The surface covered by this binder ran from a helix across neighboring strands and a loop, mixing nonpolar side chains with acidic ones. It belonged to a DUF6894 domain-containing protein from Methylobacterium sp. R2-1, and our sequence may represent just one domain.

Here is the target: MPRFFFHLRTPDGFDQDDVGLDLAGVECAYLEAYAAVPAISADLLREKANPYRHTLEIMDASGNLLMELPFSEVLEERRQPSPPDQRRRWHEAQAEMERTACLIADVQAEQAALRATLAETKRLLAEARKATGRT

And here is the starting antibody Fv: VH: EVKLVESEGGLVQPGSSMKFSCTASGFSVRLRNLAWVRQVPGKGLEWVANIYRFFDTADYLDSLKSRFIISRDNAKNILYLQMSSLKSEDTATYYCARLSGITDFSYWGQGTTLTVSS VL: DIVMTQSQKFMSTSVGDRVSVTCKASQNINDYLAWYQQKPGQSPKALIYSATNRYSGVPDRFTGSGSGTDFTLTINNVQSEDLAYFCQQYYNGKWTFGGGTKLEIK

The two are predicted to dock like this:
């Protein structure tokens, strides 16, 4: 799975993400970040920072900027008068289904990695049994 | 001022479970990468687990991932380590730590000692 | 996994001396190395990041050097509180620590 880095651009500089997160694709990274902005903003306010002056920058492992999420745009979009509730609920449900698909893809990738590790472990145990049985 | 304070340690029997908490102050646990690092007597420091900022995704030392769970409560500003099926080799001092943006442990709690013995 | 080796577990020294603590990585880790100090009964304290950069408040008698696989923490004017030093890497998505070097002060 590709690794994405979630850097936070602030008025005081660049809060770099050196750890990253393995996700199925850039769409997954965007949806996770977009959904997180309101809670991050509340926590920034508790730290006496102004969320409207912040941007999440999503980069790949090579340092290529893939997406920008200015907090001002995300927060203002959520404050706008919405289309009728029914249409908004449909869009929210679609976004949640896409996020769920990303999570399922992540779990499937972890399961495949675990299966590969288990197969190698079984192979190594078989080699050890042969070594002890040769005497 | 950044502060990390681990819950009280204890003496437990093999096969038991234990949960450590780490109360953070001076920063929000959602906004920082956090980890548990343990110091095994005679063997030194060992990374146990980390939880990513902004999201609840975690990584673990491979040998521990089946028995240990890192989590956080963003509202209470607390980091947790749930440990199950404890073994004598889990005896260590456990530190709550905050990662810097360059993947090193810039802030450490005072440490809390787990002893697993018959 | 990347193994971090501190070949000397103990080093005898005296107050005011200059000592060098070494750390060797099992593969190239560029400059992705940190140094920590630990006093008895205390948690580790971060000294150096990115192999050479001191954290704020760390005295300039601590100097980090090296890159790739061979790293050195140089301690000038050793003091009675200078006890144990650990290196740590994060290059391949896992954190690993050196075994530590304890200064025995005379």
């Amino acid at each position: 799975m590709p690794r994405f880095f979630f850097h936070l651009r602030t008025p005081d500089g660049f809060d770099q993400d050196d750890v990253g997160l393995d996700l199925a694709g850039v769409e997954c990274a965007y949806l996770e970040a977009y959904a997180a902005v309101p809670a991050i903003s509340a926590d920034l306010l508790r730290e006496k920072a102004n969320p409207y002056r912040h941007t999440l920058e999503i980069m790949d492992a090579s340092g290529n900027l893939l997406m920008e999420l200015p907090f001002s745009e995300v927060l203002e979009e959520r404050r706008q008068p919405s289309p009728p509730d029914q249409r908004r609920r449909w869009h929210e449900a679609q976004a949640e289904m896409e996020r769920t698909a990303c999570l399922i893809a992540d779990v499937q990738a972890e399961q495949a990695a675990l299966r590969a590790t288990l197969a190698e472990t079984k192979r190594l145990l078989a080699e050890a049994r042969k070594a002890t049985g040769r005497t | 001022e950044v502060k990390l304070v681990e819950s009280e340690g204890g003496l437990v029997q093999p096969g038991s479970s234990m949960k450590f908490s780490c109360t953070a102050s001076g920063f929000s646990v959602r906004l920082r990468n956090l980890a548990w690092v343990r110091q095994v007597p005679g063997k030194g420091l060992e990374w146990v687990a980390n939880i990513y900022r902004f999201f609840d995704t975690a990584d673990y030392l491979d040998s521990l991932k089946s028995r240990f769970i890192i989590s956080r409560d963003n509202a209470k500003n607390i980091l947790y380590l749930q440990m199950s099926s404890l073994k004598s080799e889990d005896t260590a001092t456990y530190y709550c730590a905050r990662l810097s943006g360059i993947t090193d442990f810039s802030y450490w709690g005072q440490g809390t000692t787990l002893t697993v013995s018959s | 996994d990347i193994v971090m080796t501190q070949s000397q577990k103990f080093m005898s020294t005296s107050v005011g001396d200059r000592v060098s603590v070494t750390c060797k990585a099992s593969q190239n880790i560029n400059d992705y190395l940190a140094w920590y100090q630990q006093k008895p009964g205390q948690s580790p304290k971060a000294l150096i990041y990115s192999a050479t950069n001191r954290y704020s408040g760390v005295p300039d008698r601590f100097t980090g050097s090296g890159s790739g696989t061979d790293f050195t923490l140089t301690i000038n004017n050793v003091q009675s509180e200078d006890l144990a030093y650990f290196c740590q890497q994060y290059y391949n998505g896992k954190w690993t620590f050196g075994g530590g070097t304890k200064l025995e002060i005379k």

The structures were all modeled, so take every effect on binding as a prediction, not a measurement. I'll number each chain sequentially and label binder residues VH or VL; unlabeled residues are the target's. Each variant was built from, and compared with, the best design so far, which I'll call the parent sequence.

At the start, the first VH loop lay along the helix around Ile40, Asp43 and Glu47. The second reached toward Phe6, Asp15 and Leu21, while the third met Asp18.

We begin with VH Y52E/T103I, which was predicted to weaken binding sharply. VH Tyr52 had rested against Val19 and Leu21, and VH Thr103 against Asp18. The variant found no reliable placement on the target. A carboxylate probably suited those nonpolar neighbors poorly, although the two edits could not be separated.

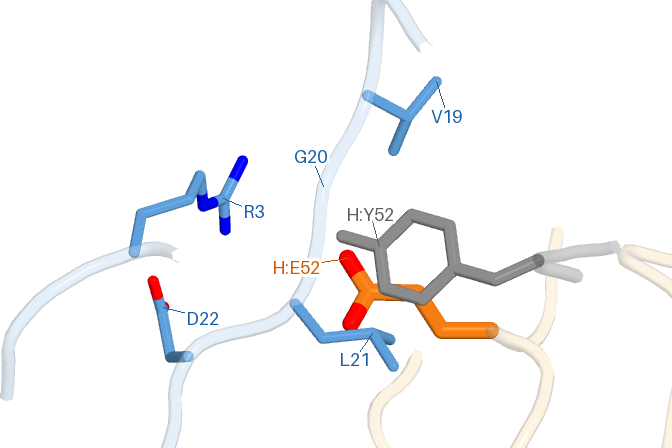
VH Y52E is shown near Val19, Gly20 and Leu21, with the old side chain gray, the new one orange and target residues blue. Only one of the repeated predictions is pictured each time, with dashes for its possible hydrogen bonds; the text follows the consensus of the predictions, so the two can differ.

Per the model, VH S28P/F55T probably impaired recognition severely, again leaving the binding mode uncertain. VH Ser28 had touched Asp43 and made a backbone hydrogen bond to Glu47, while VH Phe55 had nestled among Phe6, Leu21, Glu32 and Ala33. Proline lacks a backbone NH and threonine covers much less surface than a ring, so either could have been responsible.

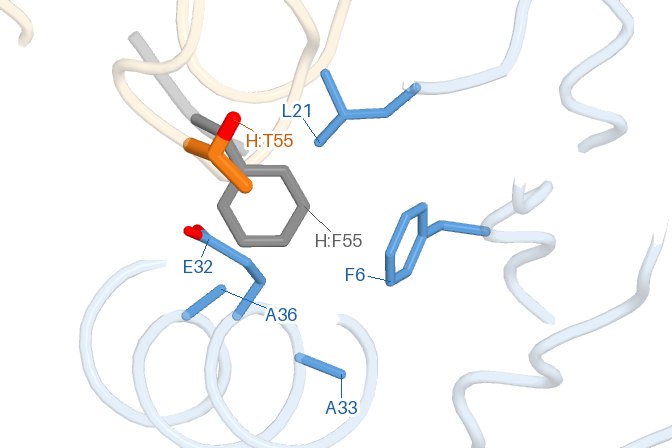
VH F55T is shown with Phe6, Leu21, Glu32, Ala33 and Ala36.

With VH R30K, the binder was expected to underperform the parent sequence. Arginine had lain across Ala39, Ile40 and Asp43, forming a salt bridge with that aspartate. Lysine merely touched Asp43. Positive charge alone apparently could not replace arginine's reach and broad, flat tip.

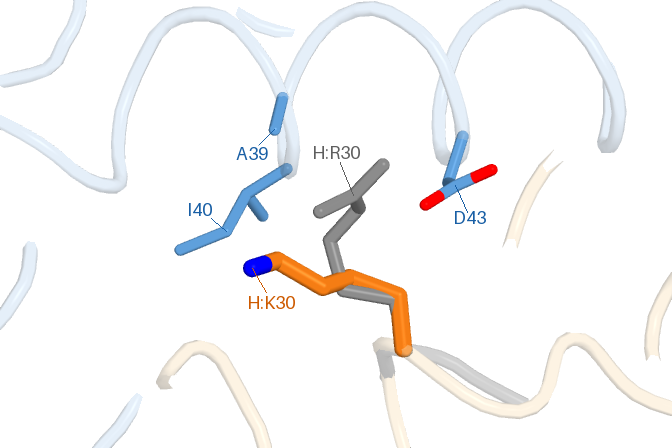
VH R30K is shown beside Ala39, Ile40 and Asp43.

VH F27Y with VL Y90L improved predicted binding and became the parent sequence. VH position 27 only grazed Glu47 with either ring. VL Tyr90 had hydrogen-bonded to Arg3 and touched Val19, whereas leucine just brushed Asp18. Meanwhile, VH Tyr52 gained contact with Phe6 and a hydrogen bond to Asp17, so the benefit may have been indirect.

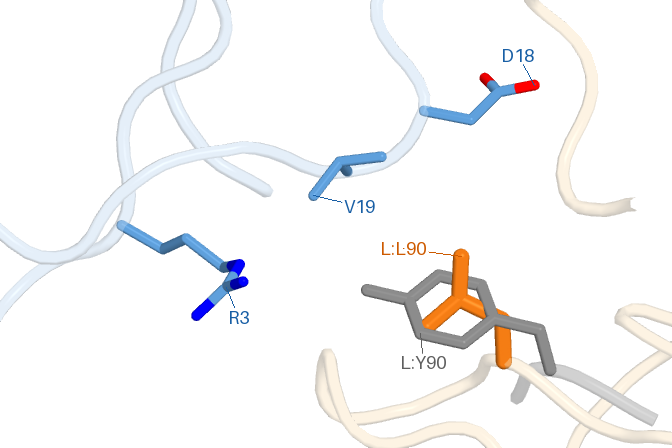
VL Y90L is shown with Arg3, Asp18 and Val19.

VH R53N/F54V/T103R probably left recognition about the same, according to the model, and was not kept. VH Arg53 had formed a salt bridge with Asp15 and hydrogen bonds to the backbone of Phe6 and Asp15; asparagine retained only a hydrogen bond to Asp15. At VH position 54, valine kept phenylalanine's contact with Leu56 but lost Ile40. The binder shifted, and a new salt bridge from VH Arg103 to Asp18 may have offset those losses.

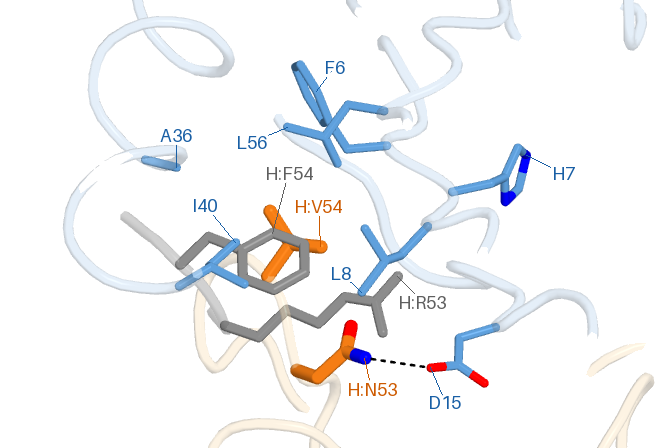
VH R53N/F54V is shown among Phe6, Leu8, Asp15, Ile40 and Leu56.

Next came VH Y52I/F55H, whose computed performance fell far below that of the parent sequence. Isoleucine still touched Val19 and Leu21 but gave up Phe6, Gly20 and the hydrogen bond to Asp17. Histidine hydrogen-bonded to Glu32 while losing the nonpolar neighbors of VH Phe55, and the binder moved. The new polar bond seemed poor compensation for so much aromatic packing.

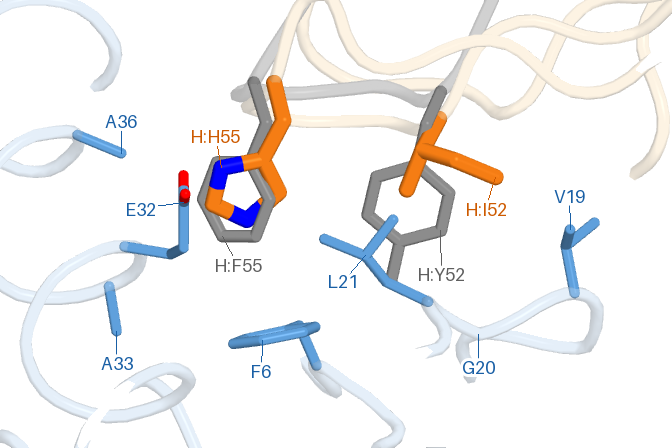
VH Y52I/F55H is shown with Phe6, Val19, Leu21, Glu32 and Ala36.

VH R53P greatly weakened modeled binding. The bonds to Phe6 and Asp15 disappeared, and the binder adopted a different orientation, with proline against Ala39 and Ile40. Unlike the earlier asparagine, proline could donate no hydrogen bond, and its ring may also have distorted the loop.

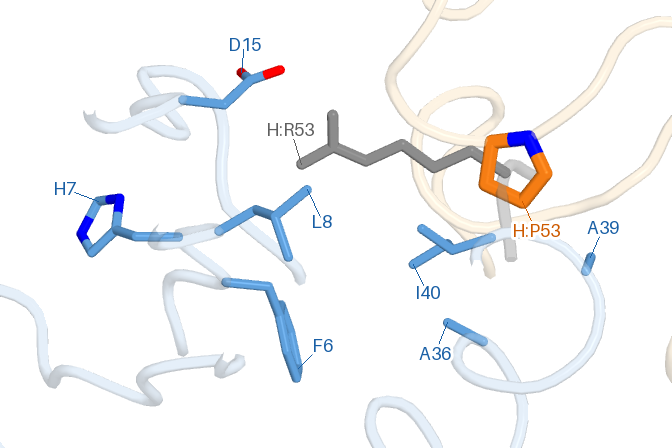
VH R53P is shown with Phe6, Asp15, Ala39 and Ile40.

In the model, VH T103L probably enhanced recognition, and we carried it forward. Threonine had no consistent contact in the parent sequence, but leucine reached both Asp18 and Val19. VH Gly101 also regained a backbone-to-backbone hydrogen bond with Asp18, and VH Ser28 gained a hydrogen bond to Asp43. The longer nonpolar side chain may have steadied the third loop against the target.

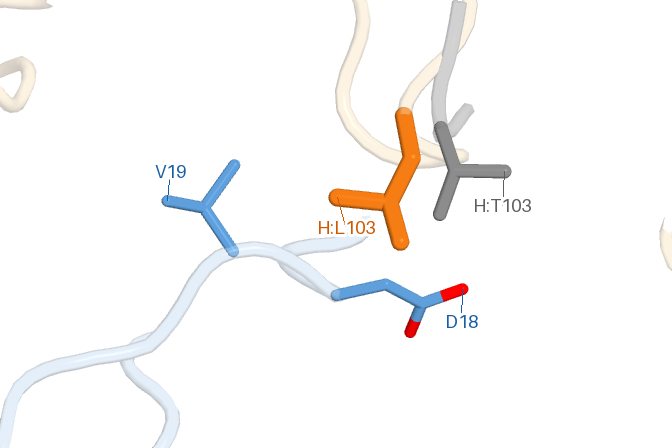
VH T103L is shown beside Asp18 and Val19.

The variant bearing VH S28A/F54E/F55R was predicted to underperform badly, and no convincing complex emerged. Alanine removed the hydroxyl near Asp43, while charges replaced the rings that had covered Ile40, Leu56, Phe6 and Leu21. Burying charge there was a plausible cause, though no edit was isolated.

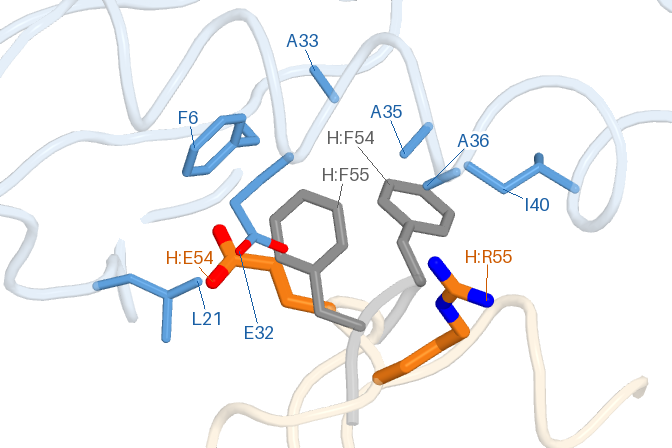
VH F54E/F55R is shown near Phe6, Leu21, Glu32 and Ile40, with the variant laid onto the earlier design's pose.

The reversal VH Y27F had essentially no effect on predicted binding, so tyrosine stayed. Both rings only skimmed Glu47. This suggested that VL Y90L had supplied the earlier gain, although the background had since changed.

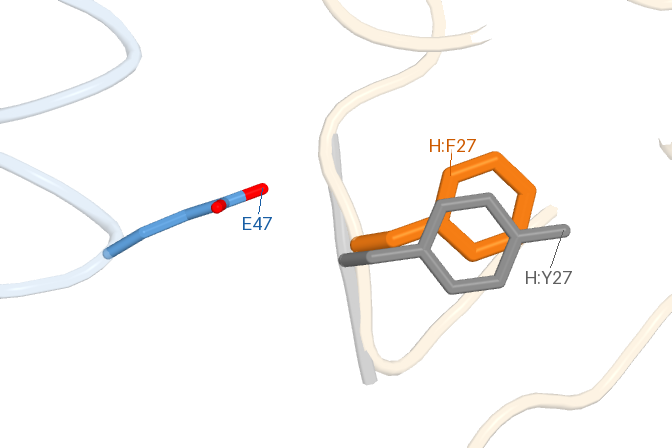
VH Y27F is shown near Glu47.

For VH S100V, the model indicated that recognition was probably impaired. Neither side chain made much contact, but next door VH Gly101 lost its hydrogen bond, and VH Leu103 left Asp18 and Val19. VH Asp104 also came near the like-charged Asp15. The branched valine may have pushed the loop out of position.

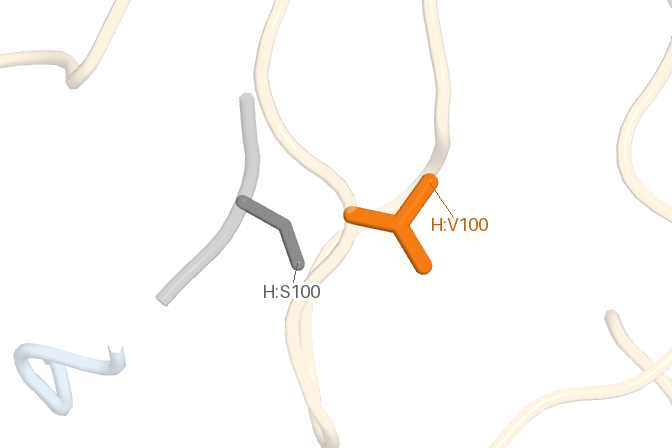
VH S100V is shown with no target residue close enough to be drawn.

With VH R53K/G101T, the binder's expected performance was far behind the parent sequence. Lysine kept the salt bridge to Asp15 but exchanged arginine's backbone partners for Gln16. Threonine lost the bond VH Gly101 had made with Asp18, and VH Tyr52 lost its bond to Asp17. Since asparagine had been tolerated at VH position 53 alongside other edits, I suspected the loss of glycine, without being able to isolate it.

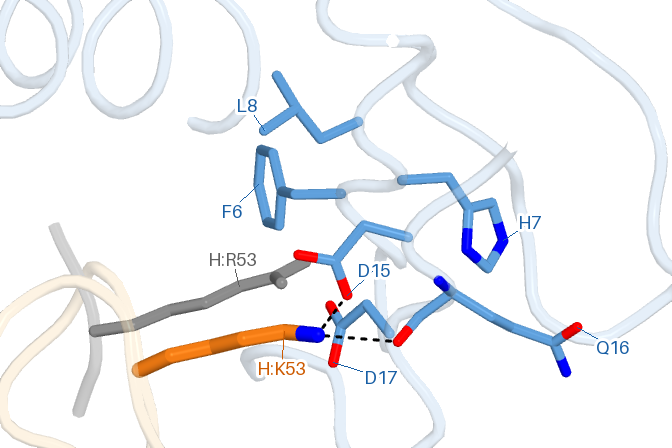
VH R53K is shown with Phe6, Asp15, Gln16 and Asp17.

VH R30L was computed to weaken binding drastically. Leucine still touched Ala39, Ile40 and Asp43 but could not form the salt bridge, and neighboring VH Ser28 and VH Leu31 lost contacts on the helix. Taken with the lysine result, this suggested that the position needed packing and ion pairing together.

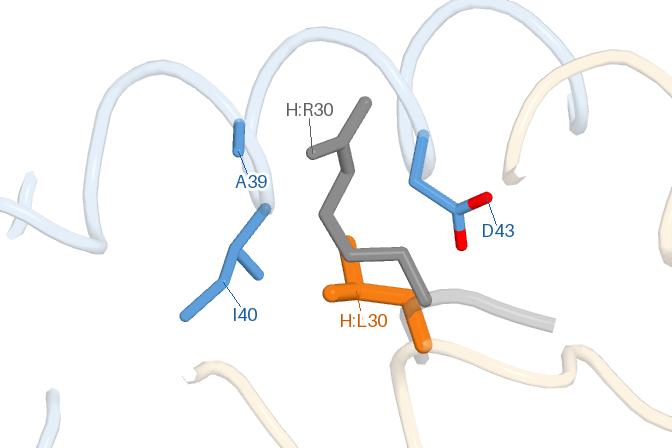
VH R30L is shown beside Ala39, Ile40 and Asp43.

By the model's account, VH S28K with VL Y32R/Y55S probably enhanced recognition, and this variant became the parent sequence. Lysine gave up serine's hydrogen bond to Asp43 but kept the backbone bond to Glu47 and stretched along Asp43, Arg46 and Glu47, despite the like charge of Arg46. VL Arg32 formed a salt bridge with Asp18 where tyrosine had made no lasting contact. VL position 55 stayed out of the interface. The wider packing and the ion pair were both plausible contributors.

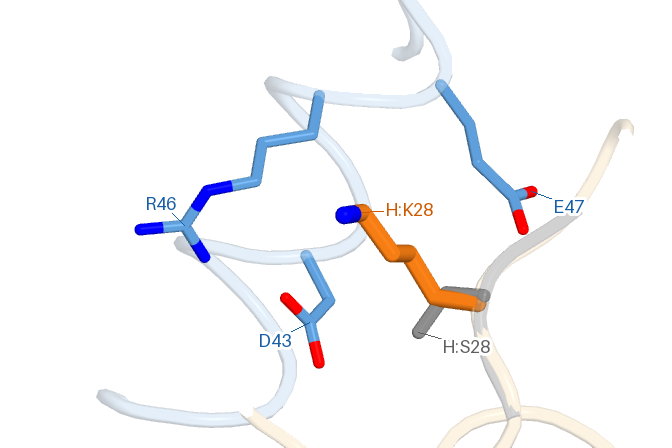
VH S28K is shown alongside Asp43, Arg46 and Glu47.

VH F54A left the binder predicted to underperform by a wide margin. Phenylalanine had spanned Ile40 and Leu56, whereas alanine reached only Ile40, and the contacts of VH Lys28 rearranged. The earlier valine had retained Leu56, so enough bulk to reach that residue may have been what mattered.

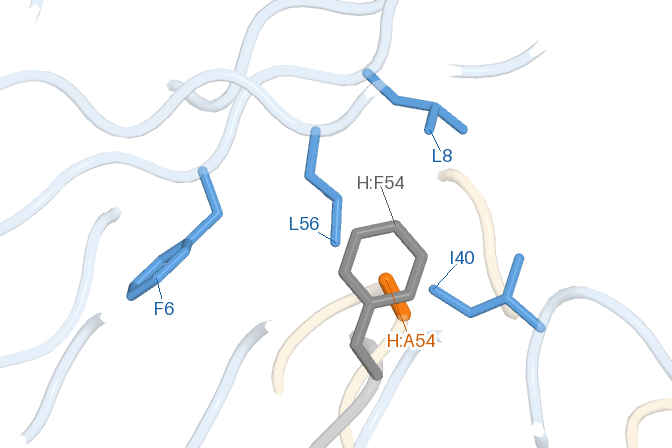
VH F54A is shown among Phe6, Leu8, Ile40 and Leu56.

VH R32K/N50H/G101A was expected to weaken binding severely. Lysine lost the salt bridge that VH Arg32 had made with Glu47, and alanine lost glycine's backbone bond to Asp18. Histidine touched Val19 more fully than asparagine had, apparently without compensating. Both replacements of VH Gly101 had thus broken the same bond, though always in company with other edits.

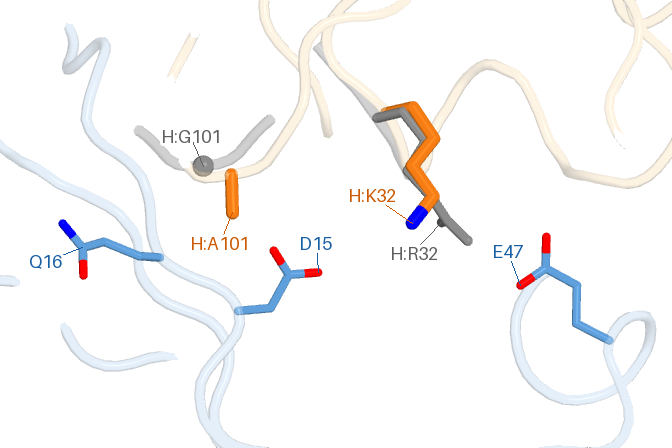
VH R32K/G101A is shown with Asp15, Gln16 and Glu47.

The best design therefore carried VH F27Y/S28K/T103L and VL Y32R/Y55S/Y90L. It had a confidently modeled interface and far better predicted binding than the start.

Its sequence was: VH: EVKLVESEGGLVQPGSSMKFSCTASGYKVRLRNLAWVRQVPGKGLEWVANIYRFFDTADYLDSLKSRFIISRDNAKNILYLQMSSLKSEDTATYYCARLSGILDFSYWGQGTTLTVSS VL: DIVMTQSQKFMSTSVGDRVSVTCKASQNINDRLAWYQQKPGQSPKALIYSATNRSSGVPDRFTGSGSGTDFTLTINNVQSEDLAYFCQQLYNGKWTFGGGTKLEIK

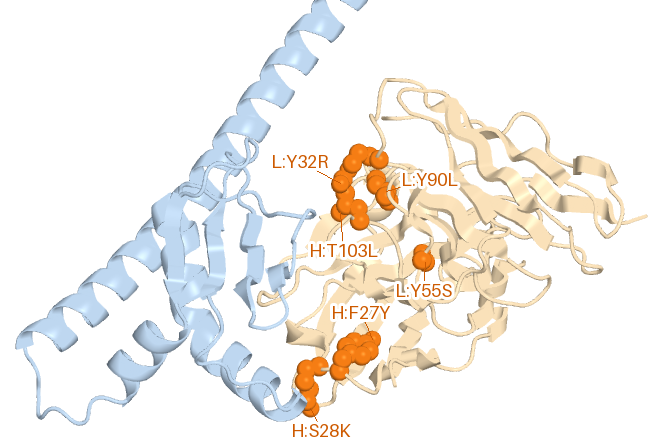
The final complex is shown with the target pale blue, the binder pale orange and side chains that differ from the start as orange spheres.

So what did this target want? The predictions favored a largely aromatic core: VH Tyr52 over Phe6 and Asp17, VH Phe55 against Leu21 and the helix, and a substantial nonpolar side chain at VH position 54 reaching Leu56. Around it, they favored arginines facing acids: VH Arg30 at Asp43 most clearly, with VH Arg32 at Glu47, VH Arg53 at Asp15 and possibly VL Arg32 at Asp18. Leucine suited VH position 103 beside Asp18 and Val19, and VH Leu31 and VH Lys28 covered the helix.

They argued against charging the core or cutting it back to alanine, placing proline at VH position 53, and assuming lysine could stand in for arginine. And they favored keeping VH Ser100 and VH Gly101 small, probably so that the loop's backbone could meet Asp18.